Refining a minibinder against a Francisella oxidoreductase

A cysteine just beyond the end of a β-strand marks the binding site on this target, an SDR family oxidoreductase from Francisella. The strand offers backbone hydrogen bonds, and the surrounding helices and loops supply many nonpolar side chains. All structures and effects described here come from computation, not from experiment.

Target sequence: MANFGEFYYVINCAGVMYYQCIENRNYQEWMTTINTNVIGFTNLLYSVLPSLIKNKGMLINITSDAARQAFPGLAIYSGSKAFMEYTLRAIRLELIDKDVRIINIQPGNVATPLQNMSTDSEAVKKYASDDSDNFIQPQQIAETIIFAMNQPKNVAINEILIEPQKEPISG

Starting binder: SNIKEFLKFLEDDDDDDDVKFSNETYKNVMKEILKLMDDEPVAFVMFRGGKKYIFAFNKKEIKEVVEELK

A model of the two together, with the target as the first chain:
Amino acid sequence: MANFGEFYYVINCAGVMYYQCIENRNYQEWMTTINTNVIGFTNLLYSVLPSLIKNKGMLINITSDAARQAFPGLAIYSGSKAFMEYTLRAIRLELIDKDVRIINIQPGNVATPLQNMSTDSEAVKKYASDDSDNFIQPQQIAETIIFAMNQPKNVAINEILIEPQKEPISG
Amino acid sequence: SNIKEFLKFLEDDDDDDDVKFSNETYKNVMKEILKLMDDEPVAFVMFRGGKKYIFAFNKKEIKEVVEELK
Repeated sequence: MANFGEFYYVINCAGVMYYQCIENRNYQEWMTTINTNVIGFTNLLYSVLPSLIKNKGMLINITSDAARQAFPGLAIYSGSKAFMEYTLRAIRLELIDKDVRIINIQPGNVATPLQNMSTDSEAVKKYASDDSDNFIQPQQIAETIIFAMNQPKNVAINEILIEPQKEPISG
Repeated sequence: SNIKEFLKFLEDDDDDDDVKFSNETYKNVMKEILKLMDDEPVAFVMFRGGKKYIFAFNKKEIKEVVEELK
């Protein structure tokens, strides 16, 4: 039965990504990104935080390597993931005495099917990687999540940067 | 049921998630979560079409989801 009050683990995979040439000013995709990745994330925190504190639980988030390094073609997305990452870093410090662990998984390119998410085909051609055979598989992200969760209570794996070996960020 | 709603959501989900896990991946994750759980529920949060979806499962429900996923 779905019940919002008693969580020990919360796994947040919610988010959207659109490639955009900034000069095309795709306002709808900008707002969708903000409403999902920033506002939706903030509303999630509001909803689950009391339960996590009560149960000394764990919040696992899929952020992005874009939270660490801004990417051309992903300006609003990068900012939205940086918002998530930096907000979570502050919350982690505030909750030390509550025994809450906050885990941020920061993937690079993942082999995820896209259906009409990015409408700017020029931006996709210019900025999206065409090396999809080397992308991270979703199963590898799931294994990373499990590894971070499976630590004794005195150990917190706070951030994991995981990227295709050929596509590292510098930050 | 919460389980039926989740399974239906997985069949229809191609929209908005940064990372979309296959049914096999969810099965593997949930099997590992079962090893870690006592009785506290686990919540999965997903987003589709501008709406947030939260699916919470206790240990019995996780076992049932694992049995239902192909």

The binder's first strand pairs with target Y9, I11 and C13, while its second helix lies against target residues 138 to 146. Below, residues belong to the binder unless marked as the target's.

The first design carries D18E, in the second helix, where aspartate hydrogen-bonds through its backbone to target G15 and forms a salt bridge with target K81. Predicted binding is essentially unchanged. Glutamate keeps those interactions and reaches target C13, I62 and Y77, to no evident benefit. The starting binder remains the working design.

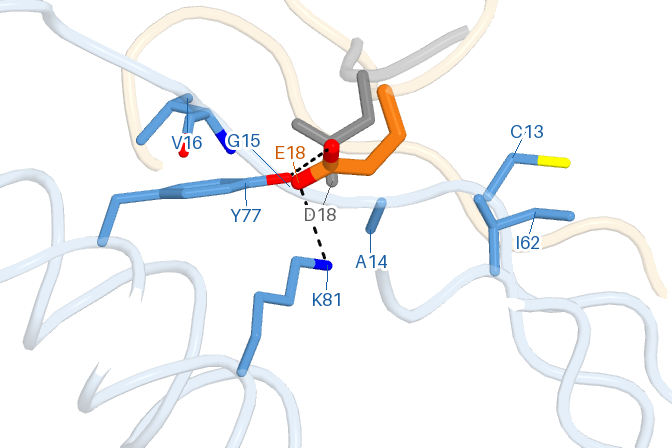
D18E near target G15, Y77 and K81, with the old side chain gray, the new one orange and target residues blue. Each close-up shows one of several predicted models, with close polar atoms joined by dashes; the description keeps to bonds found in a majority of the models.

V29A/L36M changes a second-helix valine resting on target A142 and a loop leucine touching target Y9, M149 and N150. The pair is predicted to improve binding greatly and becomes the working design. A29 only grazes the target, while M36 exchanges target Y9 for I146. The binder also repositions: D17 gains hydrogen bonds to the backbone of target Q115 and N116, and D18 loses its salt bridge. A smaller side chain and a more flexible one may let the helix settle better, though neither can be credited alone.

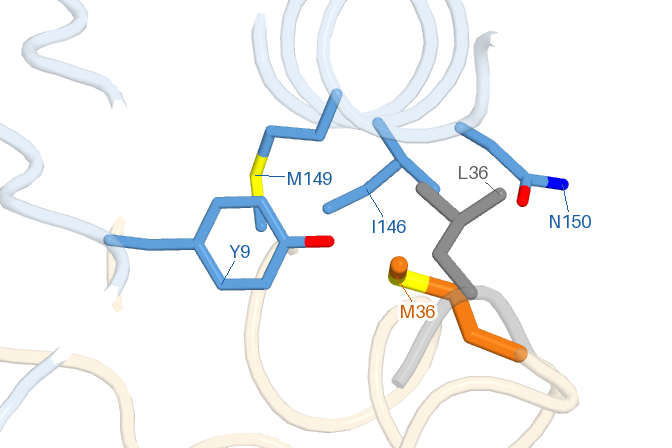
L36M among target Y9, I146, M149 and N150, with the old binder superimposed on the new placement.

Next comes D18N/N28Q, both in the second helix. D18 now touches target G15, V16 and M117 and hydrogen-bonds to the backbone of target M17, while N28 meets target Q139. The design is predicted to impair binding severely and is dropped. It cannot be placed reliably on the target, so no contacts explain the loss.

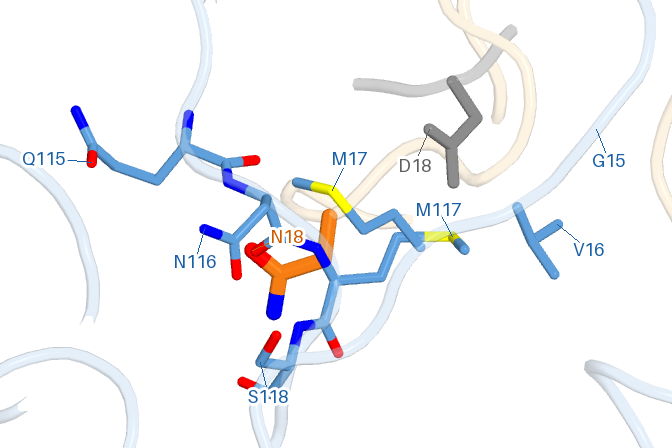
D18N overlaid on the earlier complex, near target G15, V16, M17 and M117.

D16N alters a loop aspartate lying against target M117. Predicted binding is greatly impaired, and D16 stays. No dependable bound arrangement emerges. Because asparagine is nearly the same size, the negative charge may matter, perhaps in shaping the loop.

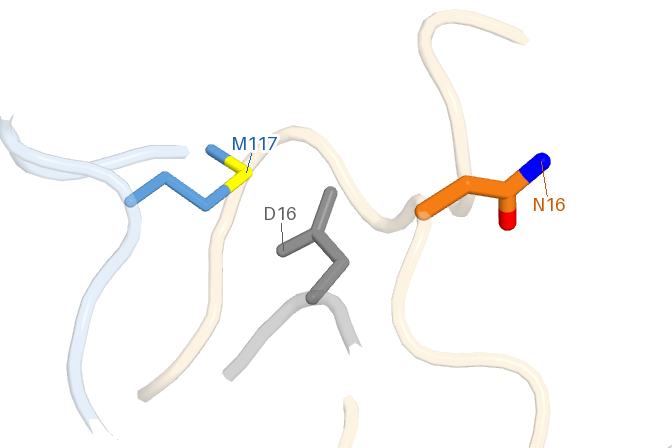
D16N beside target M117, overlaid on the earlier complex.

E32L replaces a second-helix glutamate that hydrogen-bonds to target Q139 and touches target E143 and I146. This substitution is predicted to improve binding and joins the working design. Leucine rests on target A142, E143 and I146. Removing a negative charge beside target E143 while adding nonpolar contact probably outweighs the lost hydrogen bond.

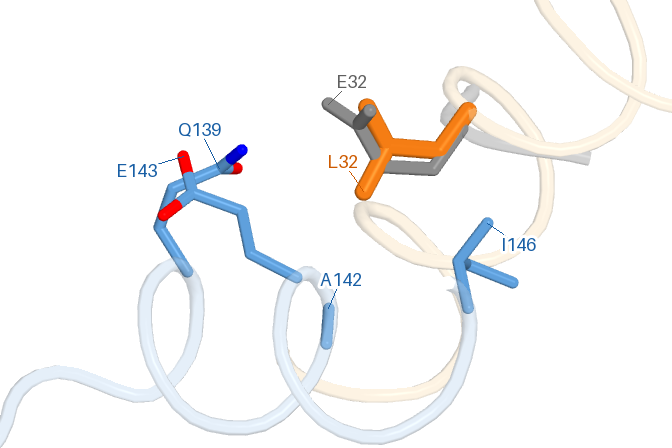
E32L with target Q139, A142, E143 and I146.

D16A/A43F changes the aspartate beside target M117 and a first-strand alanine that touches target F7 and V10 while pairing with the target's backbone. Together they are predicted to impair binding heavily, and both are discarded. The binder's position becomes uncertain. Phenylalanine may crowd the paired strands, but D16N suggests that losing the aspartate could suffice.

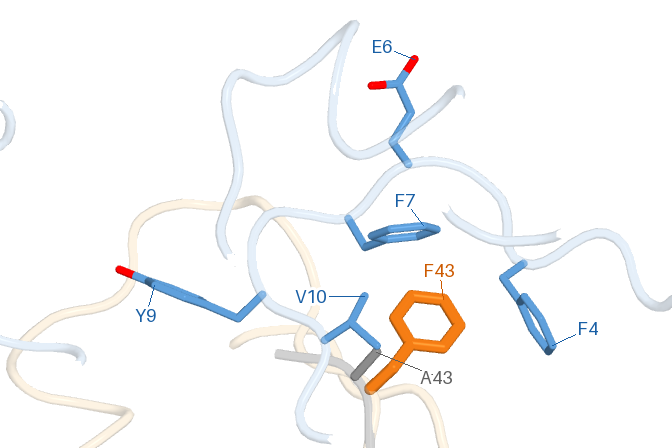
A43F with target F4, F7, Y9 and V10.

Y26W/N28G lies in the second helix, where Y26 contacts target I11 and C13 and hydrogen-bonds to their backbone, and N28 touches target Q139. A large impairment of binding is predicted, so the working design stands. The binder moves, and neither new residue keeps a lasting contact. Tryptophan lacks the tyrosine hydroxyl and glycine tends to weaken helices, so either could be responsible.

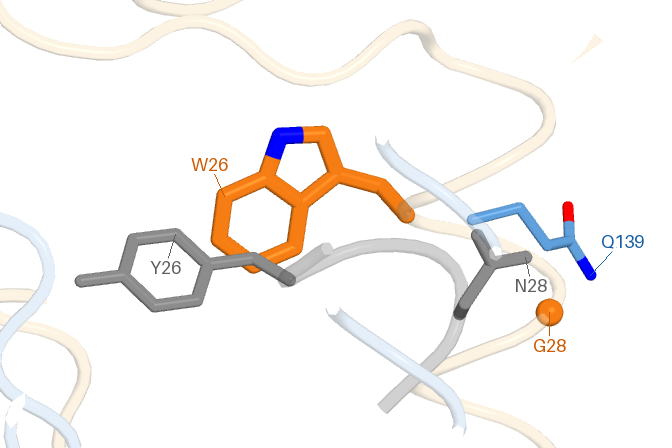
Y26W/N28G and target Q139, with the old binder superimposed on the new placement.

K20E/K52R replaces a second-helix lysine touching target P113 and a second-strand lysine that contacts target L44 and hydrogen-bonds to target N43 and S47. The pair is predicted to impair binding sharply and is set aside. E20 forms a salt bridge with target K81, and R52 hydrogen-bonds to the backbone of target G40, but D16, D17 and D18 all lose contacts. The new polar interactions may come at the expense of that acidic stretch.

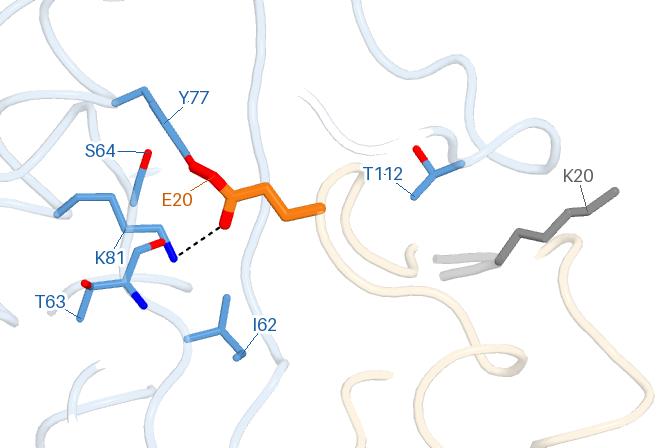
K20E near target Y77 and K81, with the old binder superimposed on the new placement.

In F21W/V42W, the original second-helix phenylalanine sits against target V110, P138 and I141, and the first-strand valine against target Y9 and I11. Modelled binding is severely impaired, and neither substitution is kept. No trustworthy complex results, possibly because tryptophan is too bulky for one or both sites.

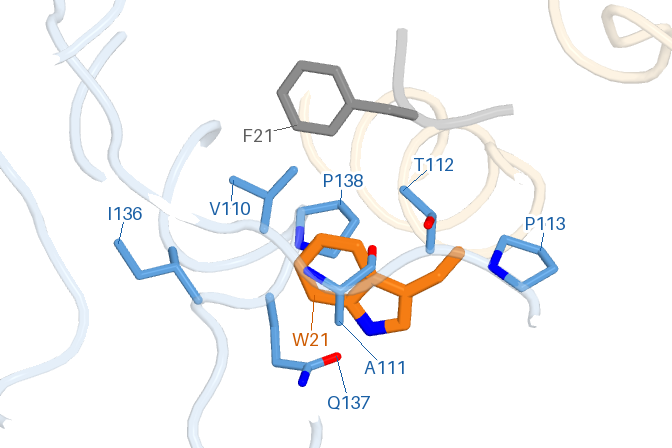
F21W overlaid on the earlier complex, near target V110 and P138.

D18K/Y26A changes the aspartate beside target G15, V16 and M17 and the tyrosine bonded to target I11 and C13. This design is predicted to impair binding greatly and is rejected. Its placement is unreliable, and the charge reversal cannot be separated here from the loss of the ring.

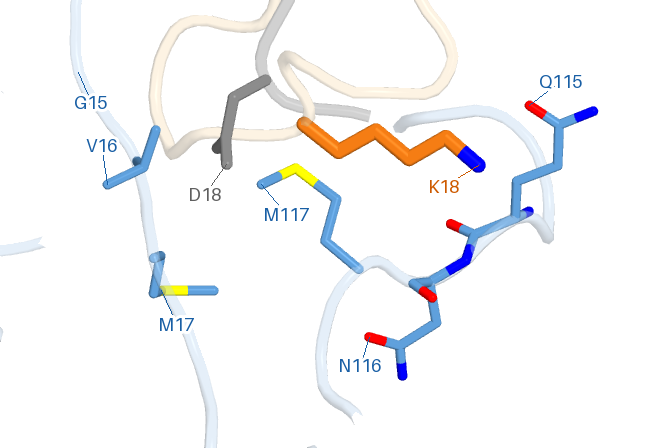
D18K overlaid on the earlier complex, beside target G15, V16 and M17.

N2E, in the first helix, replaces an asparagine with no persistent target contact. Predicted binding hardly moves, so N2 remains. Glutamate touches target M1, a contact probably too peripheral to matter.

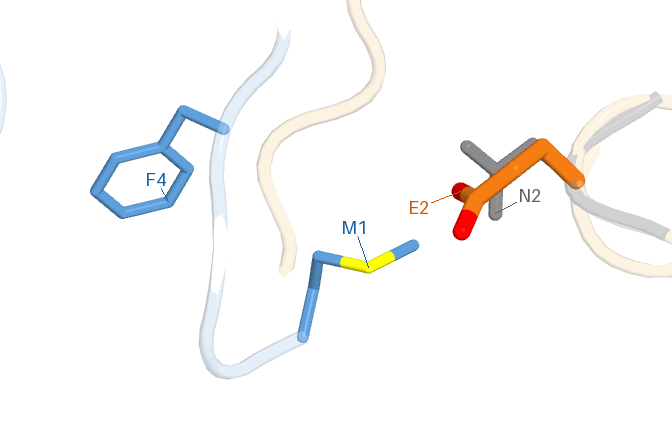
N2E with target M1 and F4.

D18E/K52L revisits the aspartate hydrogen-bonded to target M17 and the lysine lying over target L44. It is predicted to improve binding and becomes the working design. E18 rests on target G15, V16 and M17, and L52 on target N43 and L44, both without the former hydrogen bonds. Leucine plausibly suits the nonpolar target L44. D18E alone was neutral, but that was before the binder repositioned, so the credit stays shared.

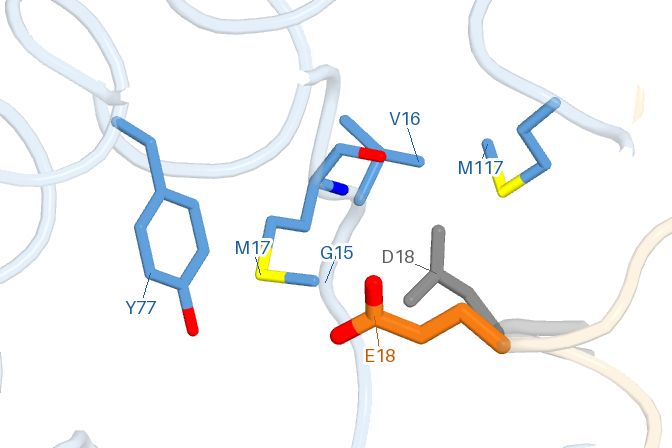
D18E with target G15, V16, M17 and M117.

K20R/V42T changes a lysine that now has no consistent target contact and the valine against target Y9 and I11. The prediction is greatly impaired binding, and the pair is dropped. The binder has no well-defined placement. Threonine may put a hydroxyl where a nonpolar group is preferred, although arginine could also contribute.

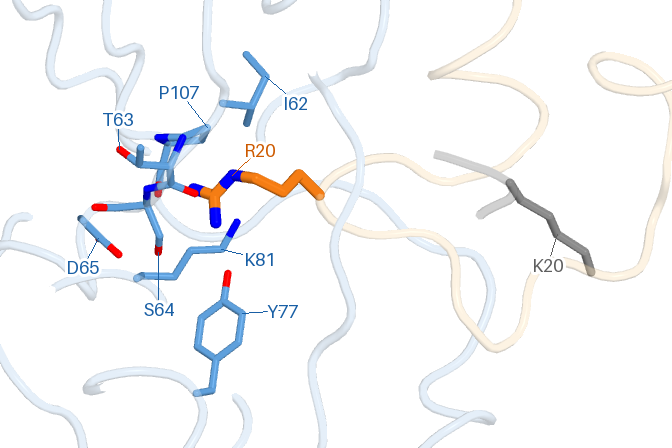
K20R overlaid on the earlier complex, near target D65, Y77 and K81.

F47V replaces a first-strand phenylalanine that contacts target A14, T36 and G40. Binding is predicted to stay about level, and F47 is retained. Valine still reaches target A14 and T36, suggesting that the full ring is dispensable.

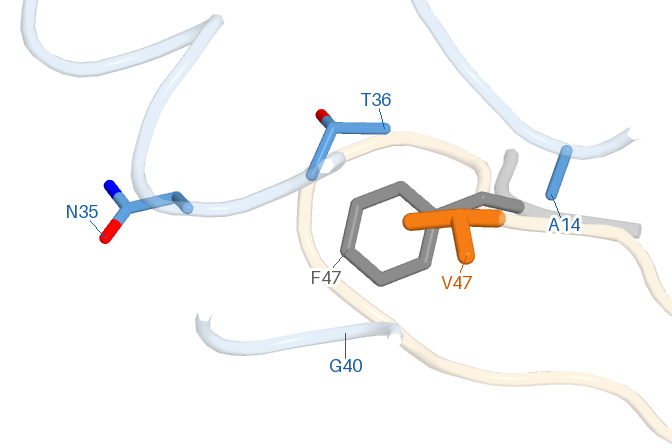
F47V with target A14, T36 and G40.

A43V/V45T alters residues paired with the target strand, with A43 facing target F7 and V10, and V45 facing target N12 and L44. These substitutions are predicted to impair binding strongly and are not adopted. Both keep their backbone pairing, and T45 hydrogen-bonds to target N12, but P41 loses its backbone bond to target Y9 and A56 leaves target F7. Added bulk or polarity may disturb the fit along the sheet.

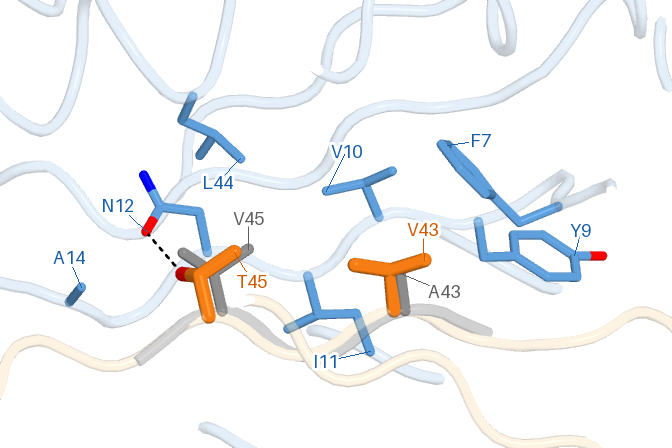
A43V/V45T among target F7, V10, N12 and L44.

F47L/L52A changes the phenylalanine on target A14, T36 and G40 and the leucine on target N43 and L44. Little difference in binding is predicted, and the working design is kept. L47 preserves the ring's contacts, A52 still touches target L44, and G50 gains hydrogen bonds to target N35 and N43, which may offset the smaller side chains.

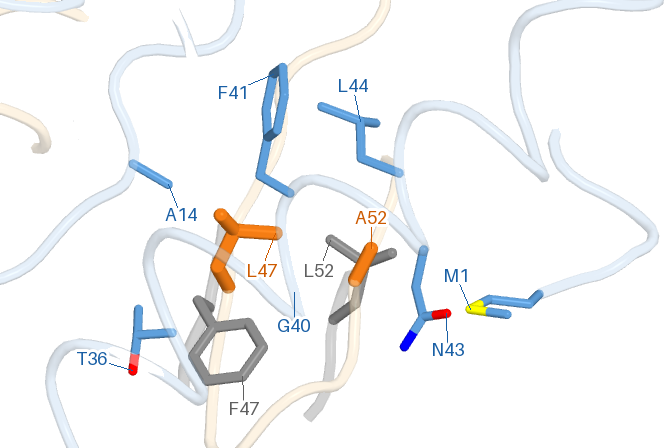
F47L/L52A with target A14, T36, G40, N43 and L44.

E5D/E18K replaces a first-helix glutamate lacking regular target contact and the glutamate against target G15, V16 and M17. Predicted binding neither improves nor suffers appreciably, so the pair is not carried forward. D5 makes no lasting contact, and K18 touches only target V16. Position 18 apparently needs no negative charge here, which points toward Y26A as the likelier problem in D18K/Y26A.

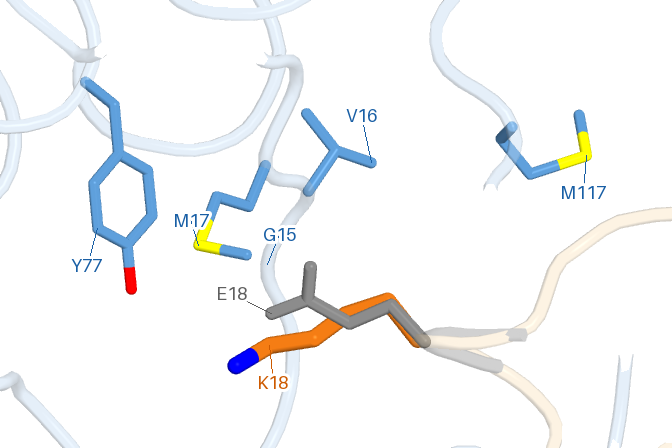
E18K with target G15, V16 and M17.

The best design overall is D18E/V29A/E32L/L36M/K52L, which has a confidently modelled interface and is predicted to bind far better than the starting binder.

Final sequence: SNIKEFLKFLEDDDDDDEVKFSNETYKNAMKLILKMMDDEPVAFVMFRGGKLYIFAFNKKEIKEVVEELK

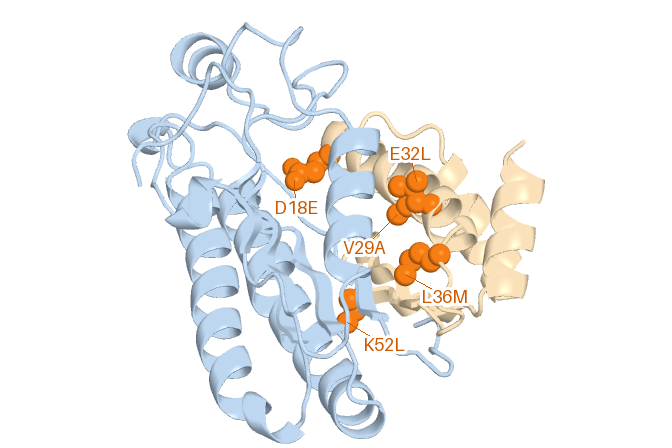
The final complex, with the target pale blue, the binder pale orange and side chains that differ from the start as orange spheres.

The predictions favor a binder that pairs a strand with target Y9 to I11, using compact nonpolar residues at 42, 43 and 45. Alongside it, they favor a helix with F21 against target P138 and I141, and Y26 bonded to the backbone of target I11 and C13. Designs that changed these positions fared badly, although each carried a second substitution.

Against target A142 to M149, the preferred set is alanine at 29 together with methionine at 36, plus leucine at 32. Aspartate is favored at 16, and nonpolar side chains of varied size suit 47 and 52, while 2, 5 and 18 appear more tolerant. The features to avoid are a negative charge beside target E143, the loss of D16 or Y26, and extra bulk or polarity where the strands pair. New hydrogen bonds and salt bridges do not by themselves ensure better predicted binding.